# Nanobody mutations against a UbiD family decarboxylase

Target, a UbiD family decarboxylase from Bacillota: MAGIGDYISKTDIQLIKNKISTLQELPLETFHKNIKAISYLTYLLEKVGIKPIIVGGHAVEIYTLGQYTTVDVDIVLSGRELAREIFEELSFAKGQGFRHWYHEELGLPIEIPDDILAGSMDRIIQVTIEEGFHVYVIGIEDLILDRARAAVYWNSSGDREWSLLLMNAQYEEIDFEYLENEAKKEPDDSVFKLIIDLRNETEKYLNG

Starting nanobody (VHH), numbered sequentially along the chain: EVQLVESGGGLVQAGGSLRLSCVASGITDRSFEMAWYRQPPGNERDWVATIILGATKYADSVKGRFTVSRDNAKNTLYLQMNSLEPEDTATYYCWDSSYRIWGQGTLVTVSS

This is the structural model for those sequences.
Amino acid sequence: MAGIGDYISKTDIQLIKNKISTLQELPLETFHKNIKAISYLTYLLEKVGIKPIIVGGHAVEIYTLGQYTTVDVDIVLSGRELAREIFEELSFAKGQGFRHWYHEELGLPIEIPDDILAGSMDRIIQVTIEEGFHVYVIGIEDLILDRARAAVYWNSSGDREWSLLLMNAQYEEIDFEYLENEAKKEPDDSVFKLIIDLRNETEKYLNG
Amino acid sequence: EVQLVESGGGLVQAGGSLRLSCVASGITDRSFEMAWYRQPPGNERDWVATIILGATKYADSVKGRFTVSRDNAKNTLYLQMNSLEPEDTATYYCWDSSYRIWGQGTLVTVSS
């Protein structure tokens, strides 16, 4: 198997190491530091054909302008052996369970919960963080569905609140036809009913 | 080459409304963070509002009166200004934090 040296120049690796080192010194809030760090990581991962997608709580944080804060940054990616080499090259330490990485100097914990996106790849968004650097984020509809499933199937009142917050914050961007159609594909109608309830609540809030 | 062009400024009576637009060109994907600033005559540039993927924050002086929004398909940032007051008179600037660029500004004059 080819190592990262077959895909990434030493110059590019050193560039990213320097940007991460400089990032620690900037007077930025943790939210902004983390998103920039992920964009630098994404730069190297893409050179080896890996497209990391921000999901979970960090995606919620991004879509709500930090109204909720999260400790872990959750990303979905495939090709974990080349990703591991990149993480190690950038001084991330492997945590428990092979799915956890931590950058000590940045205070940045990364979790990789899956290598397959629970959602449509056609709906992920590419967001420019800094000129030449971007991140990929799960689409808002798929994120809401993910939180709604947790609210229903895991009886999580917190995830119901996250679903509502997302819907309030992103109301004008949501494709409700897609969202409601995907909710109908669940084993029963509980998720669909929740989506309808949340939409009604959101519309009363925004219109009242 | 990334450029921002504001429009929609003009003369309006106190209590009136205006909608400003900022068209971004040369961008192939959406920017993370965009903002409106304003520069009153003879004063420094002041922050007005910020938007990140639809989530918004506002300066206290405009909260409840101004609404920022973005049309990602058109790469256009909007500022809806209601209940305008003479102290809202300023040149309004669009800012893209990702590219660190300003527009050239559009003048809003609110008469009493």

All structures and binding effects described here were computed, and none has been checked by experiment.

## Step 1: S31T, F32L and S97F

With S31T and F32L in CDR1 and S97F in CDR3, predicted binding was weaker than for the starting design, which remained the parent sequence. Binder F32 had rested against the hydrophobic target residues F31, I35, V127 and I129, while binder S31 only grazed the target and S97 had no lasting contact. The variant could not be placed reliably, so contacts could not single out a cause.

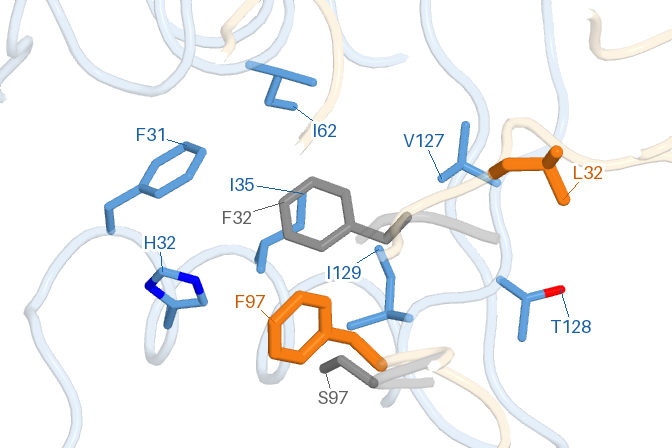
F32L and S97F overlaid on the parent pose near target F31, I35, V127 and I129, with old side chains gray, new ones orange and target residues blue. Only one of the repeated predictions is pictured each time, with dashes for its possible hydrogen bonds; the description keeps to bonds found in a majority of the models.

## Step 2: R30Y

R30Y in CDR1 was predicted to destabilize the complex. The tyrosine kept the backbone hydrogen bond with target T128, added another with Q126, and lay against I125 instead of V127. Elsewhere, binder E33 lost its hydrogen bond to target H32, which may have outweighed the added backbone pairing.

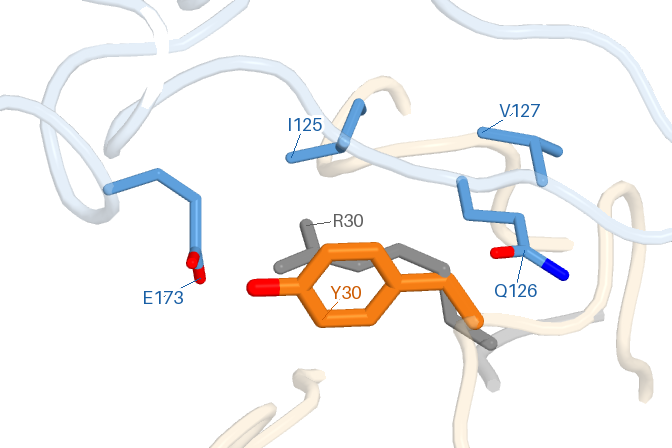
R30Y beside target I125, Q126, V127 and E173.

## Step 3: S97F

On its own, S97F gave weaker predicted binding. Neither serine nor phenylalanine at this CDR3 position engaged the target consistently, suggesting an indirect effect. Binder R30 gained a salt bridge with target E173, but the backbone of binder L53 lost its hydrogen bond to target Q170.

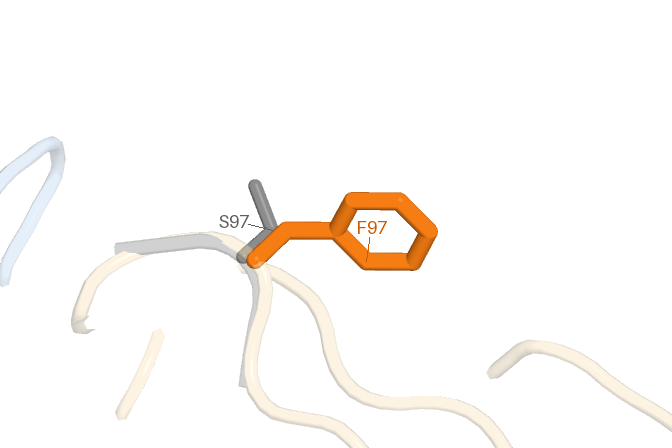
S97F, with no target residue near enough to be shown.

## Step 4: D29F, A55G and Y99R

Predicted binding weakened when D29F, A55G and Y99R were combined, one in each CDR. In the parent, D29 had hydrogen-bonded to target Q126, A55 had touched target T64 and L65, and Y99 had leaned on target T128 and E131. Removing the methyl group and the tyrosine ring may have cost packing, but the variant's position was too uncertain to tell.

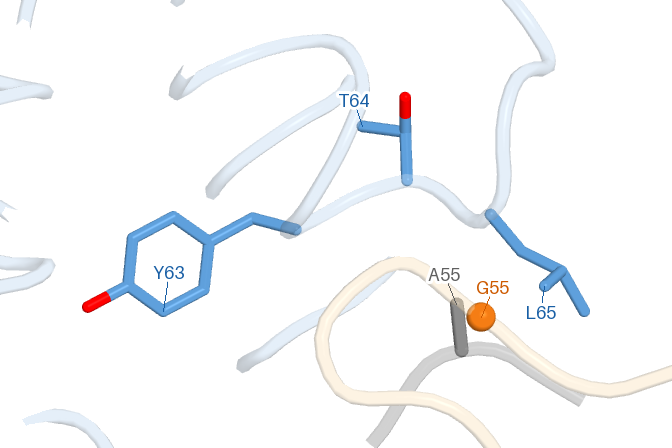
A55G overlaid on the parent pose near target Y63, T64 and L65.

## Step 5: L53H

L53H in CDR2 made predicted binding much weaker. The leucine had nestled among target Y63, I125 and V127, with its backbone bonded to Q170. No dependable binding mode emerged with histidine, whose polar ring probably suited this greasy patch poorly.

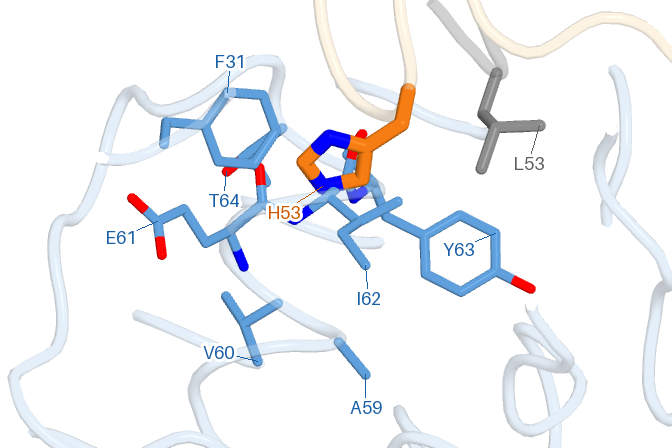
L53H overlaid on the parent pose near target F31, I62, Y63 and T64.

## Step 6: F32I, G54L and A55Y

Together, F32I in CDR1 and G54L and A55Y in CDR2 were predicted to destabilize the complex severely. Binder G54 had skimmed target A169 and Q170, and binder A55 had sat against target T64 and L65. Larger residues may have crowded those spots, while isoleucine may have fitted the hydrophobic site of binder F32 less well. The model gave no clear arrangement to distinguish these possibilities.

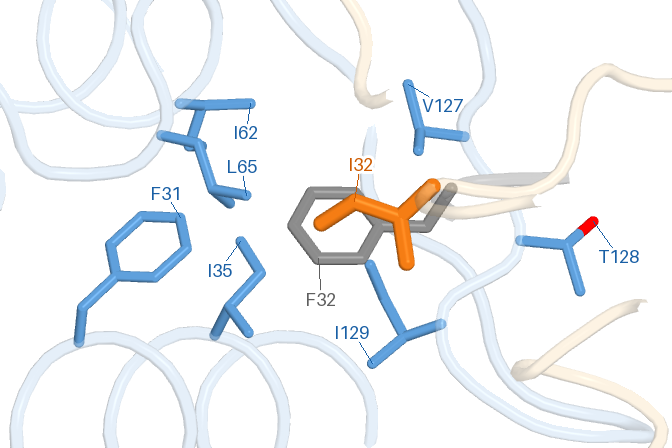
F32I among target F31, I35, V127 and I129.

## Step 7: L53S

Predicted binding was much weaker with L53S, and the nanobody had no well-defined position on the target. Serine is small and polar, so it probably could not replace the leucine's contacts with target Y63, I125 and V127. Taken with L53H, this suggested that binder position 53 needed a nonpolar side chain.

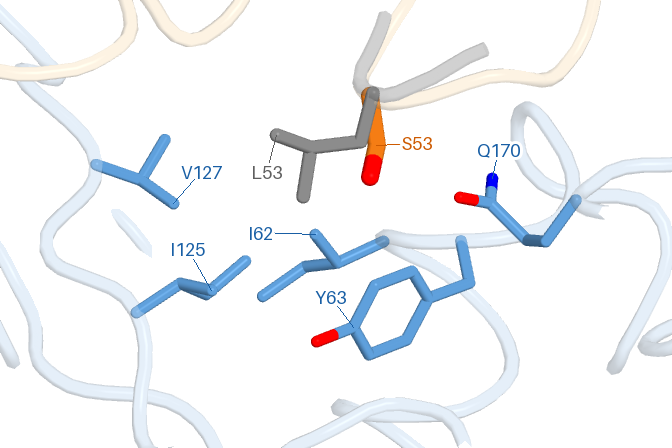
L53S near target I62, Y63, I125, V127 and Q170.

## Step 8: S31T, I52L and L53V

S31T in CDR1, with I52L and L53V in CDR2, gave stronger predicted binding, and this variant became the parent sequence. Binder L52 kept the contact with target L65 and also reached I62. Binder V53 no longer touched target I125 or V127, but stayed against Y63 and retained its backbone bond to Q170. Binder T31, like the serine before it, only brushed the target.

The wider hydrophobic contact at position 52 was a plausible source of the gain, although no variant isolated it.

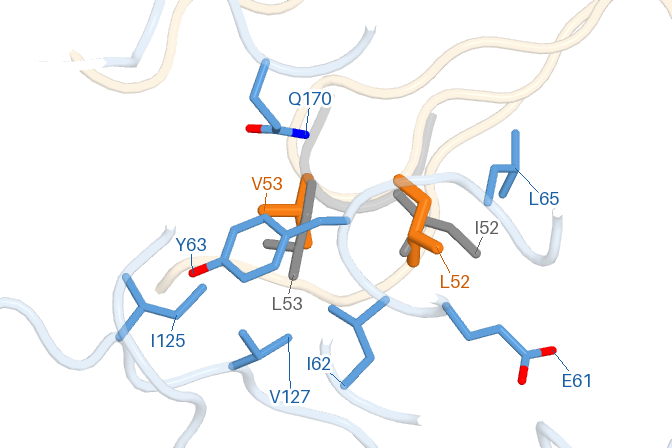
I52L and L53V near target I62, Y63, L65, I125 and V127.

## Step 9: E33S

E33S in CDR1 was predicted to destabilize the complex greatly relative to the new parent. Glutamate had hydrogen-bonded to target H32, whereas serine made no persistent contact, probably because it was too short. Neighboring binder F32 also lost touch with target I35, so E33 may have helped seat the loop as well as supplying a polar bond.

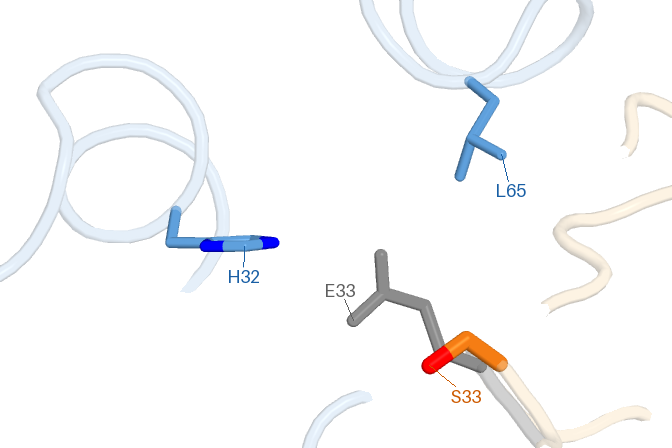
E33S near target H32 and L65.

## Step 10: F32G, A55Y and S98T

Combining F32G, A55Y and S98T across the three CDRs left predicted binding much weaker. Glycine removed the ring that had met target F31, I35, V127 and I129, and tyrosine again added bulk beside target T64 and L65. Binder S98 had bonded to the backbones of target T128 and E131. Lost hydrophobic packing was a likely contributor, but the variant had no trustworthy pose in which to check this.

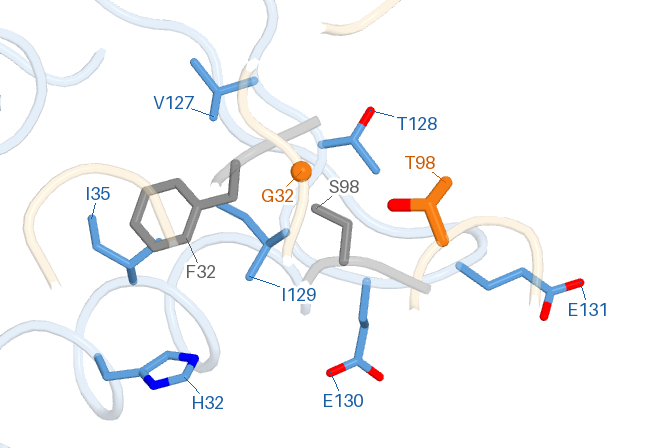
F32G and S98T near target I35, V127, T128, I129 and E131.

## Step 11: R30K, F32D and Y99F

R30K and F32D in CDR1, with Y99F in CDR3, were predicted to destabilize the complex sharply. In the parent, R30 had contacted target I125 and Y99 had contacted target E131, and both replacements were chemically conservative. F32D was the likelier culprit because it introduced a charge at a position that had faced hydrophobic side chains. The variant could not be positioned with confidence, leaving its contacts unknown.

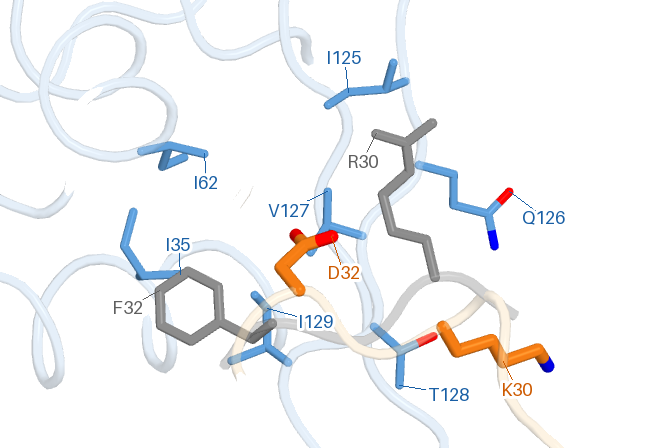
R30K and F32D overlaid on the parent pose near target I35, I125, V127 and I129.

## Step 12: D29F

D29F alone weakened predicted binding. In this parent, the CDR1 aspartate had hydrogen-bonded to target T128, and phenylalanine traded that bond for packing against Q126. Binder S98 gained packing and a hydrogen bond with target I129, but binder F32 left target I35 and binder E33 lost its bond to target H32. These CDR1 losses apparently outweighed the gains.

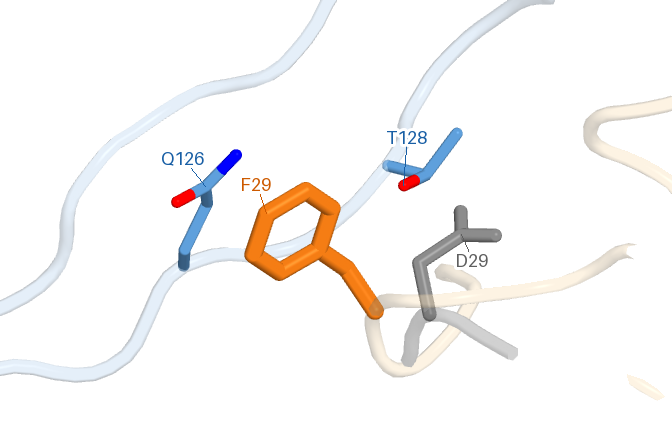
D29F beside target Q126 and T128.

## Step 13: R30P, T50E and S98G

Much weaker predicted binding followed R30P, T50E and S98G, one mutation in each CDR. Binder P30 and G98 kept their backbone bonds with target T128 and E131, respectively, but position 30 lost its packing on target I125 and position 98 its contacts with target T128. Binder T50 had touched target L65, while the charged E50 found no stable partner.

The contacts from binder F32 to target I35, E33 to H32 and L52 to I62 also disappeared, although binder D29 gained packing on target Q126. Backbone pairing seemed unable to make up for such widespread losses.

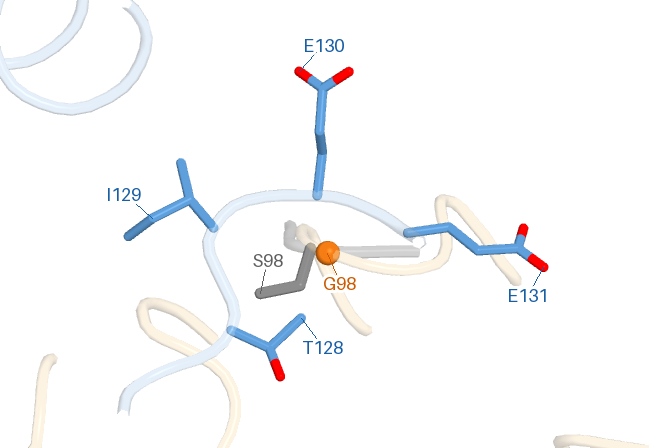
S98G beside target T128, I129, E130 and E131.

## Step 14: S97F

S97F, now made in the parent sequence from step 8, was predicted to destabilize the complex. Serine had only grazed target I129. Phenylalanine lay against target Y153 and W154 and made a backbone hydrogen bond to R149, but the nanobody had shifted to a different binding mode. Those aromatic contacts apparently did not compensate for the rearrangement.

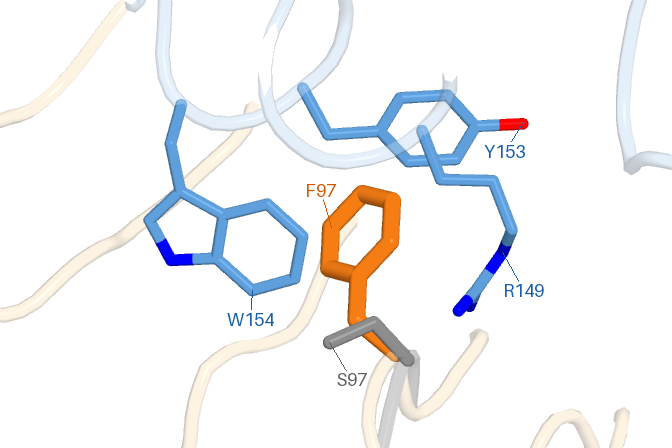
S97F near target R149, Y153 and W154, with the parent binder overlaid on the variant's pose.

## Step 15: D29F, F32L and V53L

D29F and F32L in CDR1, with V53L in CDR2, were predicted to stabilize the complex, and all three entered the parent sequence. Binder F29 exchanged the hydrogen bond to target T128 for packing on Q126. Binder L32 gave up target F31 but kept I35, V127, I129 and the backbone bond with T128. The restored binder L53 met target I62, I125 and V127 instead of Y63, still bonding to Q170.

Binder L52 now reached target F31, binder R30 added target V127, and binder S98 swapped a bond with target E131 for one with I129. The leucines may have shared the hydrophobic surface more effectively, but no mutation could be credited separately, and D29F alone had been unfavorable.

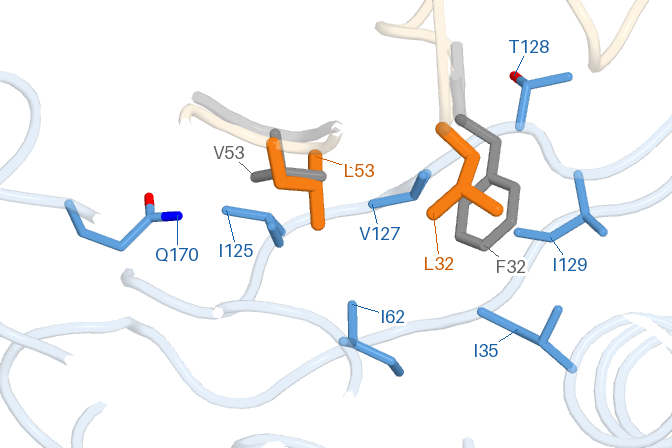
F32L and V53L among target I35, I62, I125, V127 and I129.

## Step 16: S97F

In this parent, S97F made predicted binding stronger and was kept. Where serine had made no regular contact, phenylalanine settled against target L28, H32 and K36, which offer a ring and aliphatic carbons for an aromatic group to lie on. The same mutation had been unfavorable in steps 3 and 14, so the step 15 changes probably allowed CDR3 to reach this site.

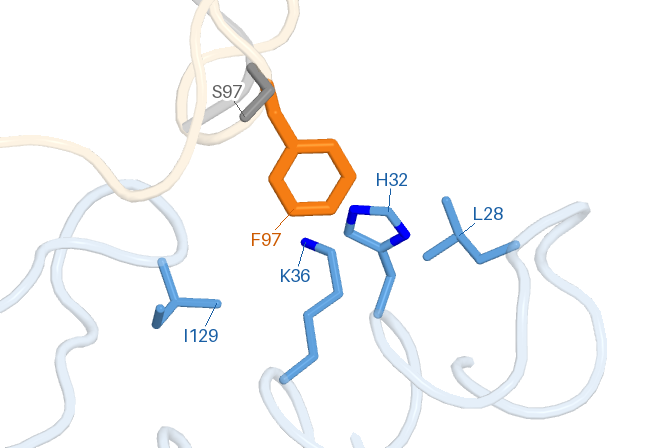
S97F near target L28, H32, K36 and I129.

## The combined mutations: D29F, S31T, F32L, I52L and S97F

Step 16 gave the best design, with a confidently modeled interface and much stronger predicted binding than the start.

Final sequence: EVQLVESGGGLVQAGGSLRLSCVASGITFRTLEMAWYRQPPGNERDWVATILLGATKYADSVKGRFTVSRDNAKNTLYLQMNSLEPEDTATYYCWDFSYRIWGQGTLVTVSS

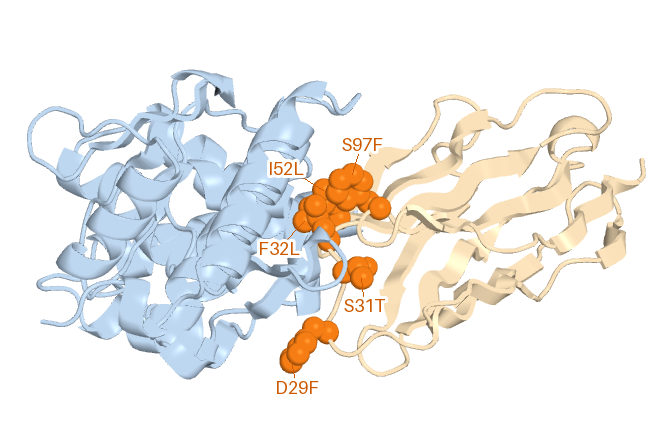
The whole final complex, with the target pale blue, the binder pale orange and side chains that differ from the start as orange spheres.

The predictions favored a hydrophobic center formed by binder positions 32, 52 and 53, with leucines covering target F31, I35, I62, L65, I125, V127 and I129. Beside it, they favored glutamate at binder position 33 to reach target H32, and retained the compact binder T50 and A55 against target L65. Along the target strand around T128, binder R30, L32 and S98 supplied hydrogen bonds, flanked by the rings of F29 and Y99. Phenylalanine at binder positions 29 and 97 was favored only in designs that had all three central leucines.

The clearest things to avoid, according to the models, were a polar residue at binder position 53 and shortening E33 to serine. Combined mutations also argued, less directly, against glycine or aspartate at 32, bulk at 54 and 55, a charge at 50, and giving up the side-chain contacts at 30 and 98.